The starting design was a nanobody whose CDR2 loop sat against a bacterial phage terminase small subunit of the P27 family. All structures were modeled, so every effect on binding is a prediction rather than a measurement.

Target sequence: MVKAPQYLRPETRRWWRQVVAEYDLEPHHLRLLTLAAEVWDRYQAARATLDELGLTYEYKGRPHARPEVAIERDSRLAFARLLRELALDVEAPAESRPPMIGGRRER

Starting nanobody: EVQLVESGGGLVQTGDSLRLSCAASGSLSGDPVMAWFRQAPGKQRELVARVSSMGVKKYADFAKVRFTISRDTAKQTVYLQMSSLRPEDTAVYYCAVQSGSTTYWGQGTQVTVSS

Numbering runs sequentially along each chain, not by an antibody scheme. Binder Met54 and Val56 lay on a largely hydrophobic target patch formed by Tyr23, Leu25, His29, Leu32, Glu85 and Leu86. Around it, binder Arg50 hydrogen-bonded to the backbone of target Ala87, Lys57 paired backbone to backbone with target Asp24, and Lys58 leaned on target Tyr23. This design was the first baseline, and all mutations were in the binder.

## Design 1: Met54, Lys57 and Tyr59

Met54→Glu replaced a side chain resting on target Leu32, Glu85 and Leu86, while Lys57→Arg and Tyr59→Phe altered two neighbors of target Asp24. Probably, these mutations left the nanobody binding less tightly. No reliable complex emerged. A carboxylate beside leucines and another glutamate is a plausible cause, though it was not tested alone.

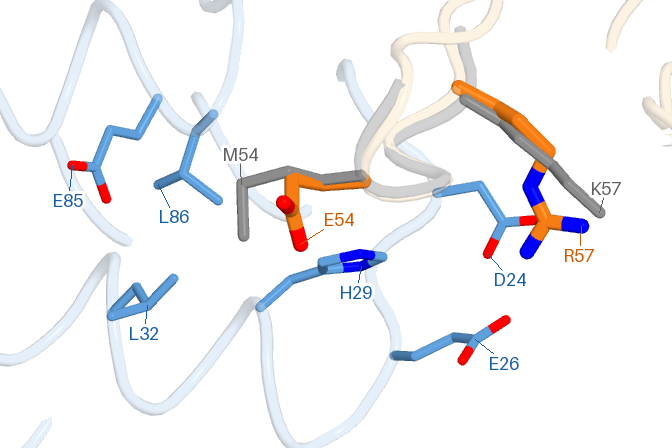
Met54→Glu and Lys57→Arg near target Asp24, Leu32, Glu85 and Leu86, with old side chains gray, new ones orange and target residues blue. Here and below, any dashes link polar atoms that lie close in one sampled model; the text counts only contacts that most of the models share.

## Design 2: Ser52

Ser52→Ala removed a hydroxyl from a residue that grazed target Leu86 and Ala87. One would expect this variant to bind more tightly than the starting design, and it became the baseline. The contacts stayed equally light; alanine may simply have suited those nonpolar neighbors better.

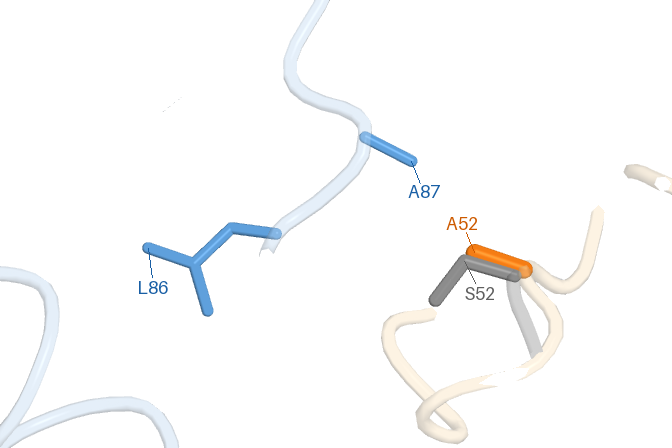
Ser52→Ala beside target Leu86 and Ala87.

## Design 3: Gln98, Ser99 and Gly100

Gln98→Phe, Ser99→Asp and Gly100→Pro rewrote a CDR3 stretch that had no lasting contact with the target. Predicted binding improved, and all three were carried forward.

The nanobody shifted, laying Phe98 on target Val90, Ala92 and Pro93, and Pro100 on target Arg84 and Val90, which Asp99 only brushed. Binder Thr103 and Trp105 reached target Pro93, and Arg50 gained a hydrogen bond to the backbone of target Val90. Covering this nonpolar loop probably outweighed a lost salt bridge between Lys58 and target Glu22, although no single mutation can take the credit.

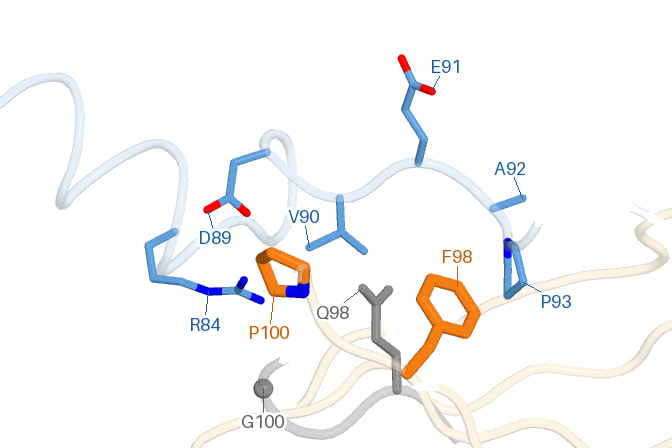
Gln98→Phe and Gly100→Pro near target Arg84, Val90, Ala92 and Pro93, with the old binder laid onto the new pose.

## Design 4: Val56

Val56→Ile enlarged a side chain nestled among target Tyr23, Leu25, His29 and Leu86. In terms of predicted binding, this was a large step backward from the baseline. The nanobody had no dependable placement, suggesting that the site lacked room for even one more carbon.

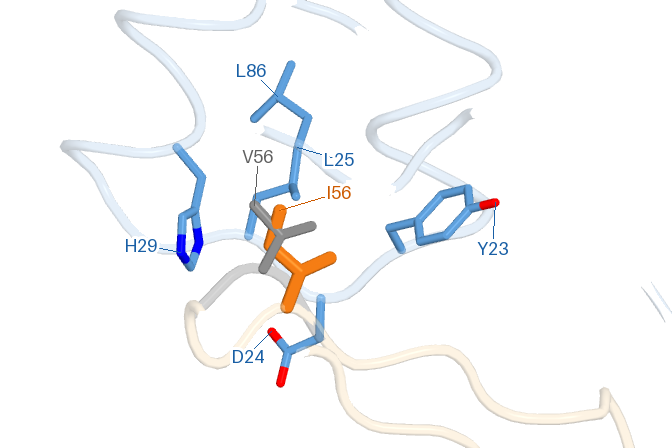
Val56→Ile among target Tyr23, Leu25, His29 and Leu86.

## Design 5: Lys57, Phe98 and Asp99

Lys57→Tyr changed the partner of target Asp24, Phe98→Val removed the ring on target Val90, Ala92 and Pro93, and Asp99→Trp added bulk near target Arg84. My guess is that together they greatly weakened binding. No convincing pose remained, perhaps partly because valine could not cover the same surface.

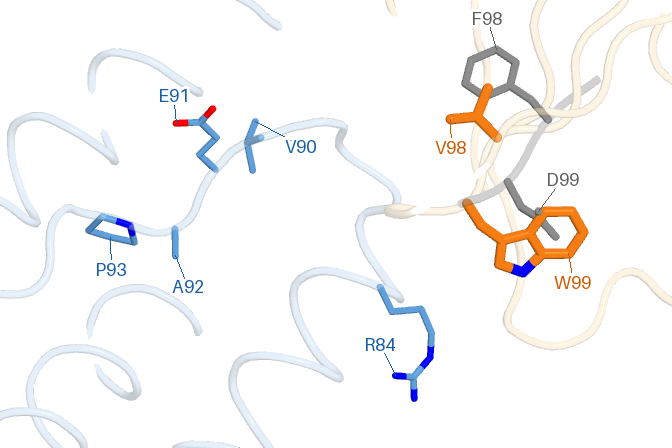
Phe98→Val and Asp99→Trp near target Arg84, Val90, Ala92 and Pro93.

## Design 6: Val33, Arg50 and Lys57

Arg50→Tyr replaced the hydrogen-bond donor to the target backbone at Ala87 and Val90, alongside Val33→Ala near target Ala87 and Lys57→Leu opposite target Asp24. The nanobody probably bound far less tightly. Its position became uncertain, and tyrosine presumably could not bridge backbone carbonyls as arginine can.

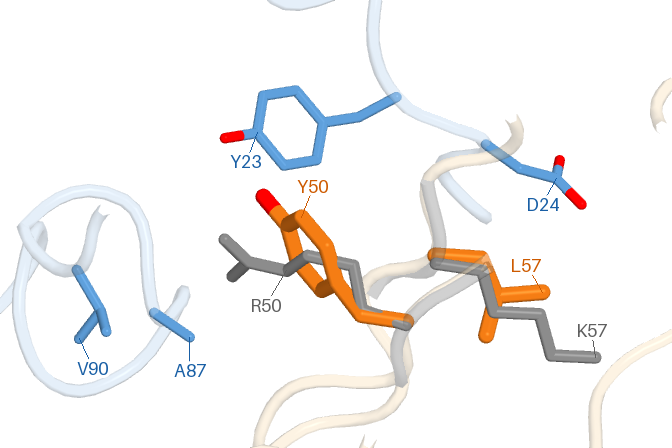
Arg50→Tyr and Lys57→Leu laid onto the earlier pose, near target Asp24, Ala87 and Val90.

## Design 7: Pro32 and Met54

Pro32→Asn altered a CDR1 residue without steady contacts, and Met54→Leu one that lay on target His29, Leu32 and Glu85. One would expect weaker binding than the baseline's. In a shifted pose, Leu54 kept its backbone hydrogen bond to target His29 but packed only against Glu85. Binder Asp31 met target Arg84, while Pro100 and Thr103 lost their packing. Branched leucine may have fitted less well than flexible methionine.

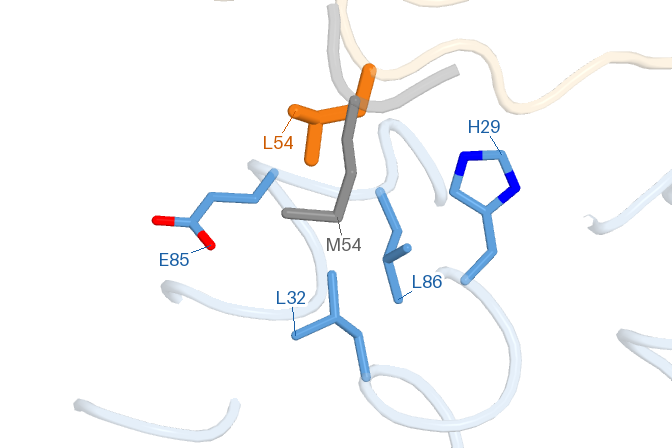
Met54→Leu beside target His29, Leu32, Glu85 and Leu86.

## Design 8: Arg50 and Pro100

Arg50→Glu reversed the charge facing the target backbone at Ala87 and Val90, and Pro100→Leu replaced the ring on target Arg84 and Val90. Modeled binding deteriorated sharply, leaving no well-defined complex. Glutamate cannot donate hydrogen bonds to carbonyls, which likely contributed.

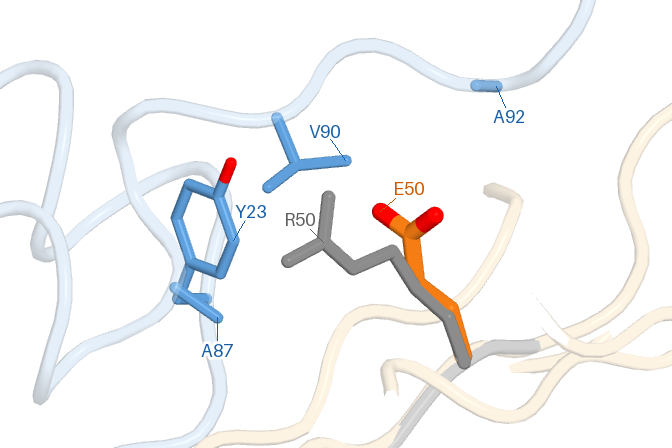
Arg50→Glu laid onto the earlier pose, near target Tyr23, Ala87 and Val90.

## Design 9: Arg50 and Lys58

Arg50→Leu replaced the same link to the target backbone, and Lys58→Trp changed a residue lying along target Glu22 and Tyr23. For predicted binding, the pair was a major setback. No trustworthy pose was found; lost hydrogen bonds and less positive charge near an acidic stretch could both have mattered.

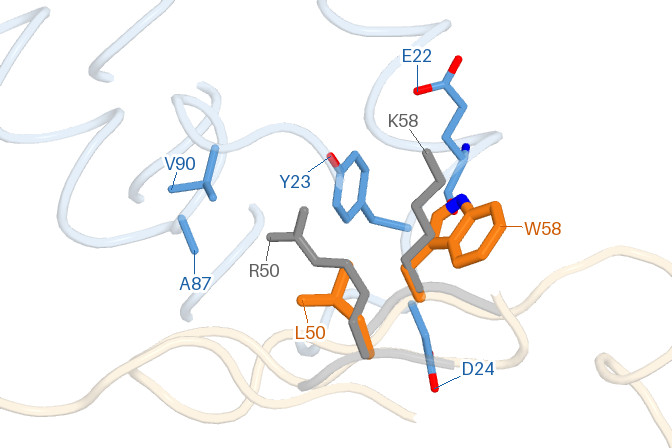
Lys58→Trp and Arg50→Leu laid onto the earlier pose, near target Glu22, Tyr23, Ala87 and Val90.

## Design 10: Lys57

Lys57→Asp reversed the charge of the residue whose backbone paired with target Asp24. My prediction is that this weakened binding severely. The nanobody could not be placed reliably. Although the original bond used only backbone atoms, the side chain appeared to matter, possibly because neighboring aspartates repel.

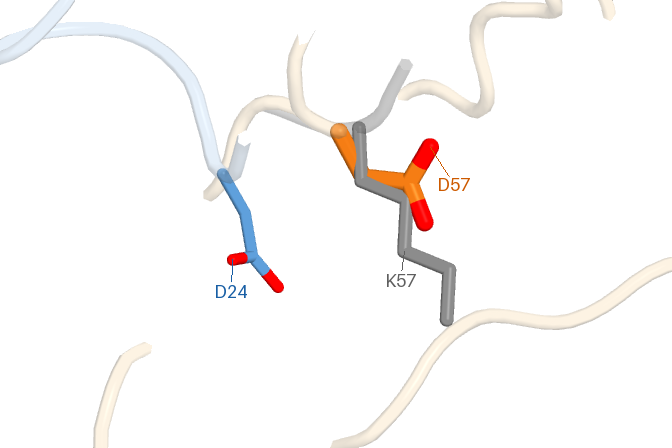
Lys57→Asp laid onto the earlier pose, beside target Asp24.

## Design 11: Asp31, Arg50 and Thr103

Asp31→Ser changed a light contact with target Arg84, Arg50→Ile the link to target Ala87 and Val90, and Thr103→Asp a residue on target Pro93. Most likely, the trio left binding much weaker. No clear arrangement emerged, again consistent with a need for Arg50, though a charge against proline may also have hurt.

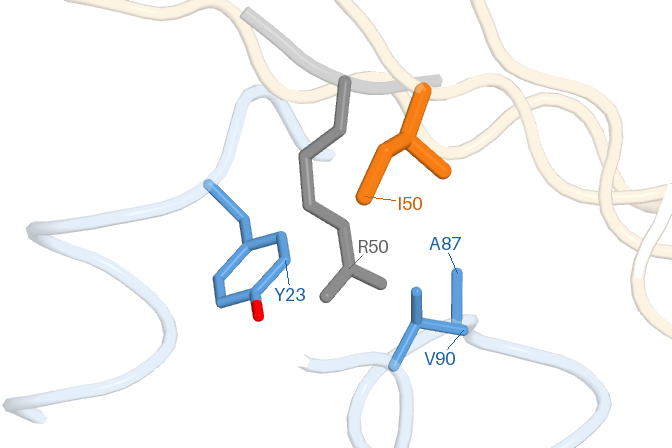
Arg50→Ile near target Tyr23, Ala87 and Val90.

## Design 12: Lys58 and Pro100

Lys58→Tyr altered the contact with target Glu22 and Tyr23, and Pro100→Gly that with target Arg84 and Val90. This variant would be expected to bind far more weakly than the baseline. Tyr58 kept its neighbors, but Gly100 lost contact and the nanobody moved. Arg50 traded its bond to target Ala87 for one to Tyr23, and binder Asp31 approached the like-charged target Glu85. A looser CDR3 may have allowed the slip.

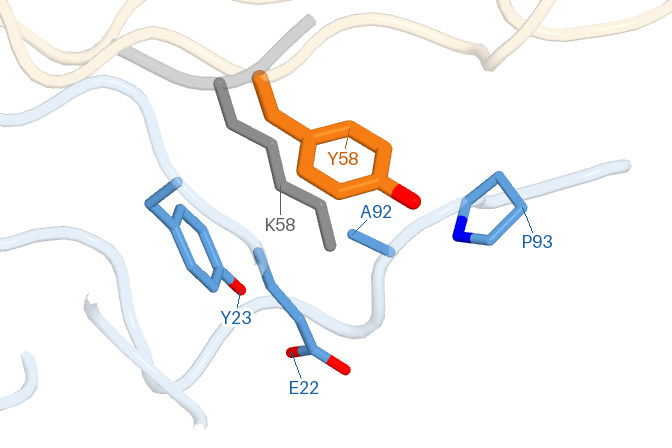
Lys58→Tyr beside target Glu22 and Tyr23.

## Design 13: Arg50 and Tyr59

Arg50→Leu, facing target Ala87 and Val90, came with Tyr59→His, at a residue skimming target Asp24. Computed binding fell steeply, with no settled pose. Because Tyr59 had touched so little, losing arginine's hydrogen bonds was the likelier cause.

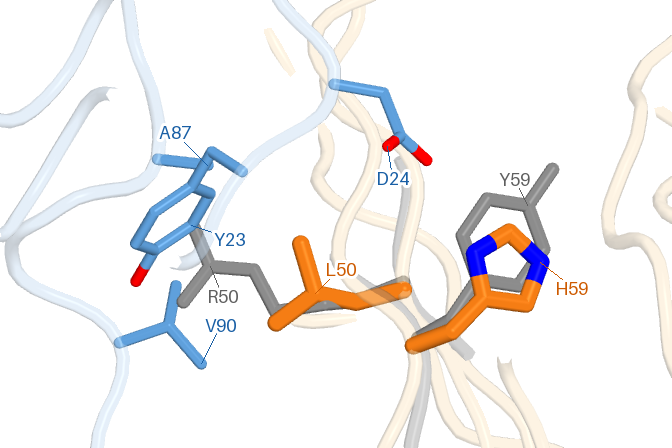
Arg50→Leu and Tyr59→His near target Asp24, Ala87 and Val90.

## Design 14: Ala52 and Asp99

Ala52→Ser restored the hydroxyl near target Leu86 and Ala87, and Asp99→Ala trimmed a residue brushing target Arg84 and Val90. In modeled binding, this was a step backward. Ser52 grazed only target Ala87, Ala99 had no stable contact, and Pro100 lost its packing, although Val33 reached target Val90. The reversion fit the lesson of design 2, and Asp99 may also have helped position CDR3.

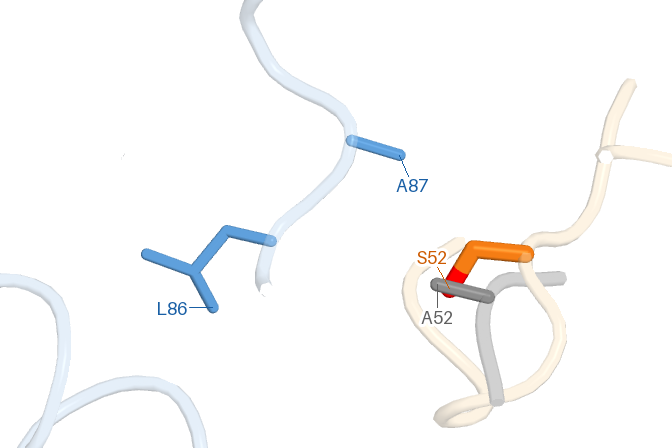
Ala52→Ser beside target Leu86 and Ala87.

## Design 15: Asp31

Asp31→Val removed a charge that had only just reached target Arg84. My guess is that it left binding about unchanged, and it was not kept. The pose shifted and Lys58 regained its salt bridge to target Glu22, but Val31 merely skimmed target Arg84 and Glu85, perhaps too lightly to help.

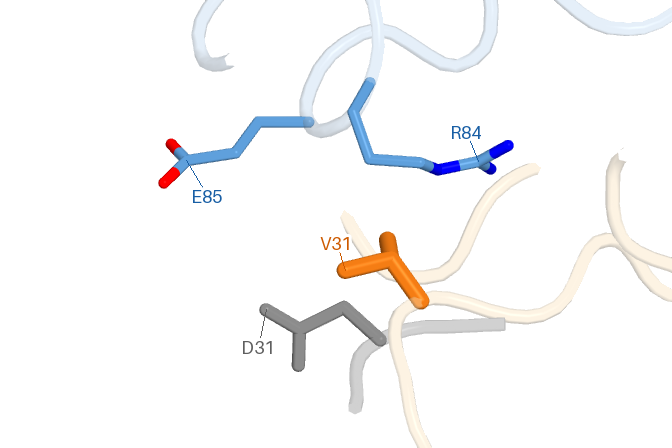
Asp31→Val beside target Arg84 and Glu85.

## Design 16: Asp31 and Pro32

Asp31→Val, near target Arg84, was paired with Pro32→Asn, at a position lacking steady contacts. Probably, the pair left the nanobody binding more tightly, and it became the baseline.

Val31 now packed against target Arg84 and Glu85, and its backbone hydrogen-bonded to that arginine. Lys58 formed its salt bridge to target Glu22, while Met54 left target Glu85. Asn32 still had no steady contact, yet it alone distinguished this design from design 15. Replacing proline may have freed CDR1 to seat the valine.

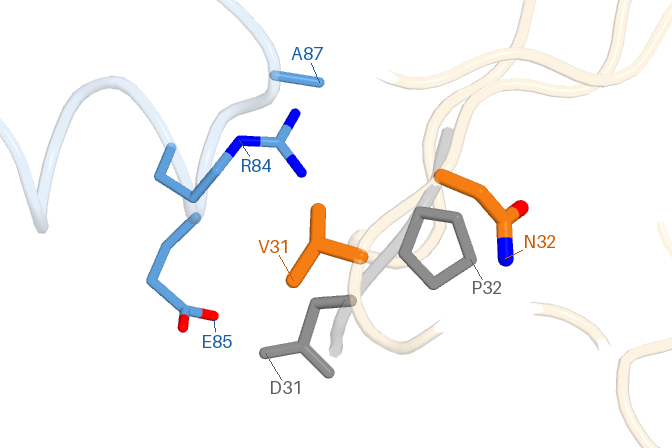
Asp31→Val and Pro32→Asn near target Arg84, Glu85 and Ala87.

## Design 17: Val31, Ala52 and Pro100

Val31→Tyr enlarged the residue on target Arg84 and Glu85, Ala52→Ser added polarity near target Leu86 and Ala87, and Pro100→Gly removed the ring on target Arg84 and Val90. One would expect much weaker binding. The pose changed, and Tyr31 kept the packing but hydrogen-bonded to target Glu85 instead of Arg84. Gly100 disengaged, Phe37 left target Ala92, and Lys58 left target Glu22. As in design 12, glycine's flexibility was a suspect.

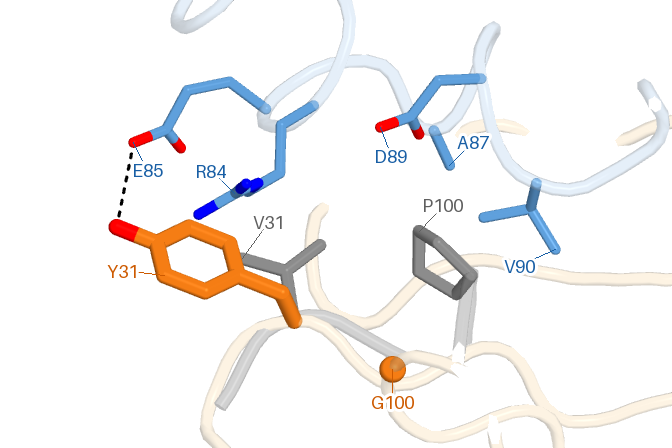
Val31→Tyr and Pro100→Gly near target Arg84, Glu85 and Val90.

## Design 18: Val31

Val31→Ala shortened the side chain against target Arg84 and Glu85. Predicted binding deteriorated greatly. Ala31 only grazed target Arg84, and binder Pro100 and Thr103 lost their packing, despite new contacts from Val33 to target Val90 and Met54 to target Glu85. Valine's bulk apparently helped seat both CDR1 and CDR3.

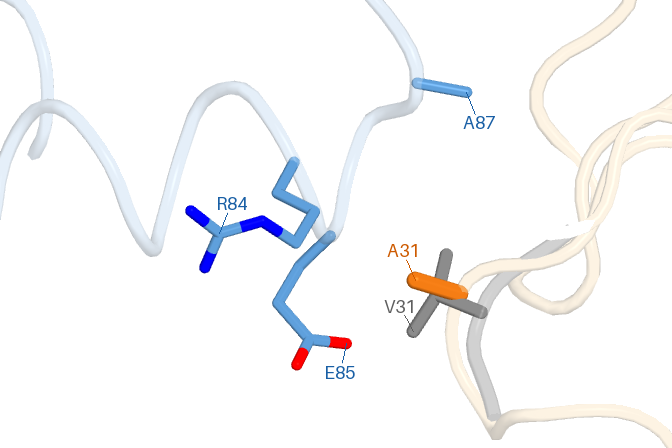
Val31→Ala near target Arg84, Glu85 and Ala87.

## Design 19: Lys57 and Ser101

Lys57→Val changed the backbone partner of target Asp24, and Ser101→Glu a residue lightly touching target Arg107. In terms of expected binding, this was a large step back. Val57 retained the backbone bond, but Glu101 found no lasting partner. Val31 lost its hydrogen bond to target Arg84 and Lys58 its salt bridge, while Met54 regained target Glu85. The more negative binder may have suited this acidic surface poorly.

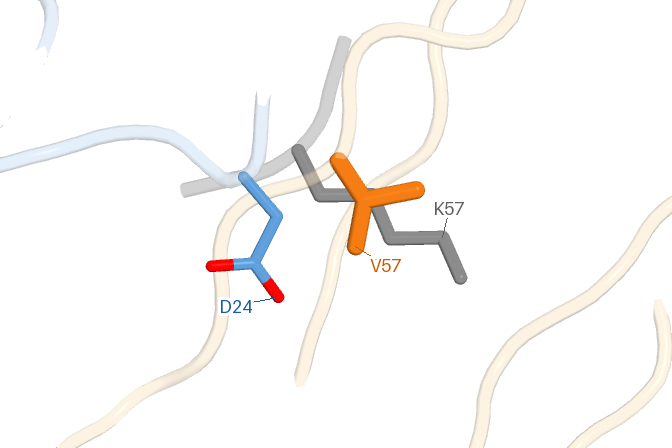
Lys57→Val beside target Asp24.

## The final design and the target's preferences

Design 16 was the best overall, predicted to bind far better than the start. It carried Asp31→Val, Pro32→Asn, Ser52→Ala, Gln98→Phe, Ser99→Asp and Gly100→Pro.

Final nanobody: EVQLVESGGGLVQTGDSLRLSCAASGSLSGVNVMAWFRQAPGKQRELVARVASMGVKKYADFAKVRFTISRDTAKQTVYLQMSSLRPEDTAVYYCAVFDPSTTYWGQGTQVTVSS

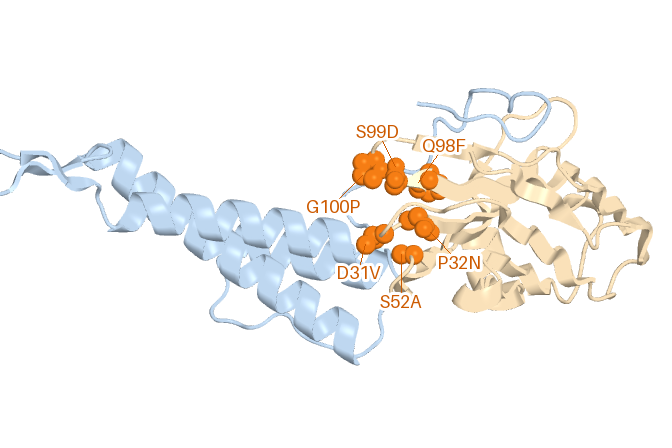
The final complex, with the target pale blue, the binder pale orange and side chains that differ from the start as orange spheres.

The predictions favored keeping the CDR2 core: Arg50 bonding to the target backbone, Ala52 small and nonpolar, Met54 and Val56 fitting the hydrophobic patch, and Lys57 and Lys58 beside acidic target Asp24 and Glu22. They also favored nonpolar rings at binder positions 98 and 100 over the target's Val90–Pro93 loop, supported by binder Phe37, Thr103 and Trp105. In CDR1, they preferred valine at 31 against target Arg84 and Glu85, accompanied by Asn32.

Single mutations argued against enlarging Val56, shrinking Val31 or making position 57 acidic. Every design replacing Arg50, Met54, Lys58 or Pro100 was also predicted to bind worse, always alongside other mutations, so those replacements are best avoided, though the evidence was less direct.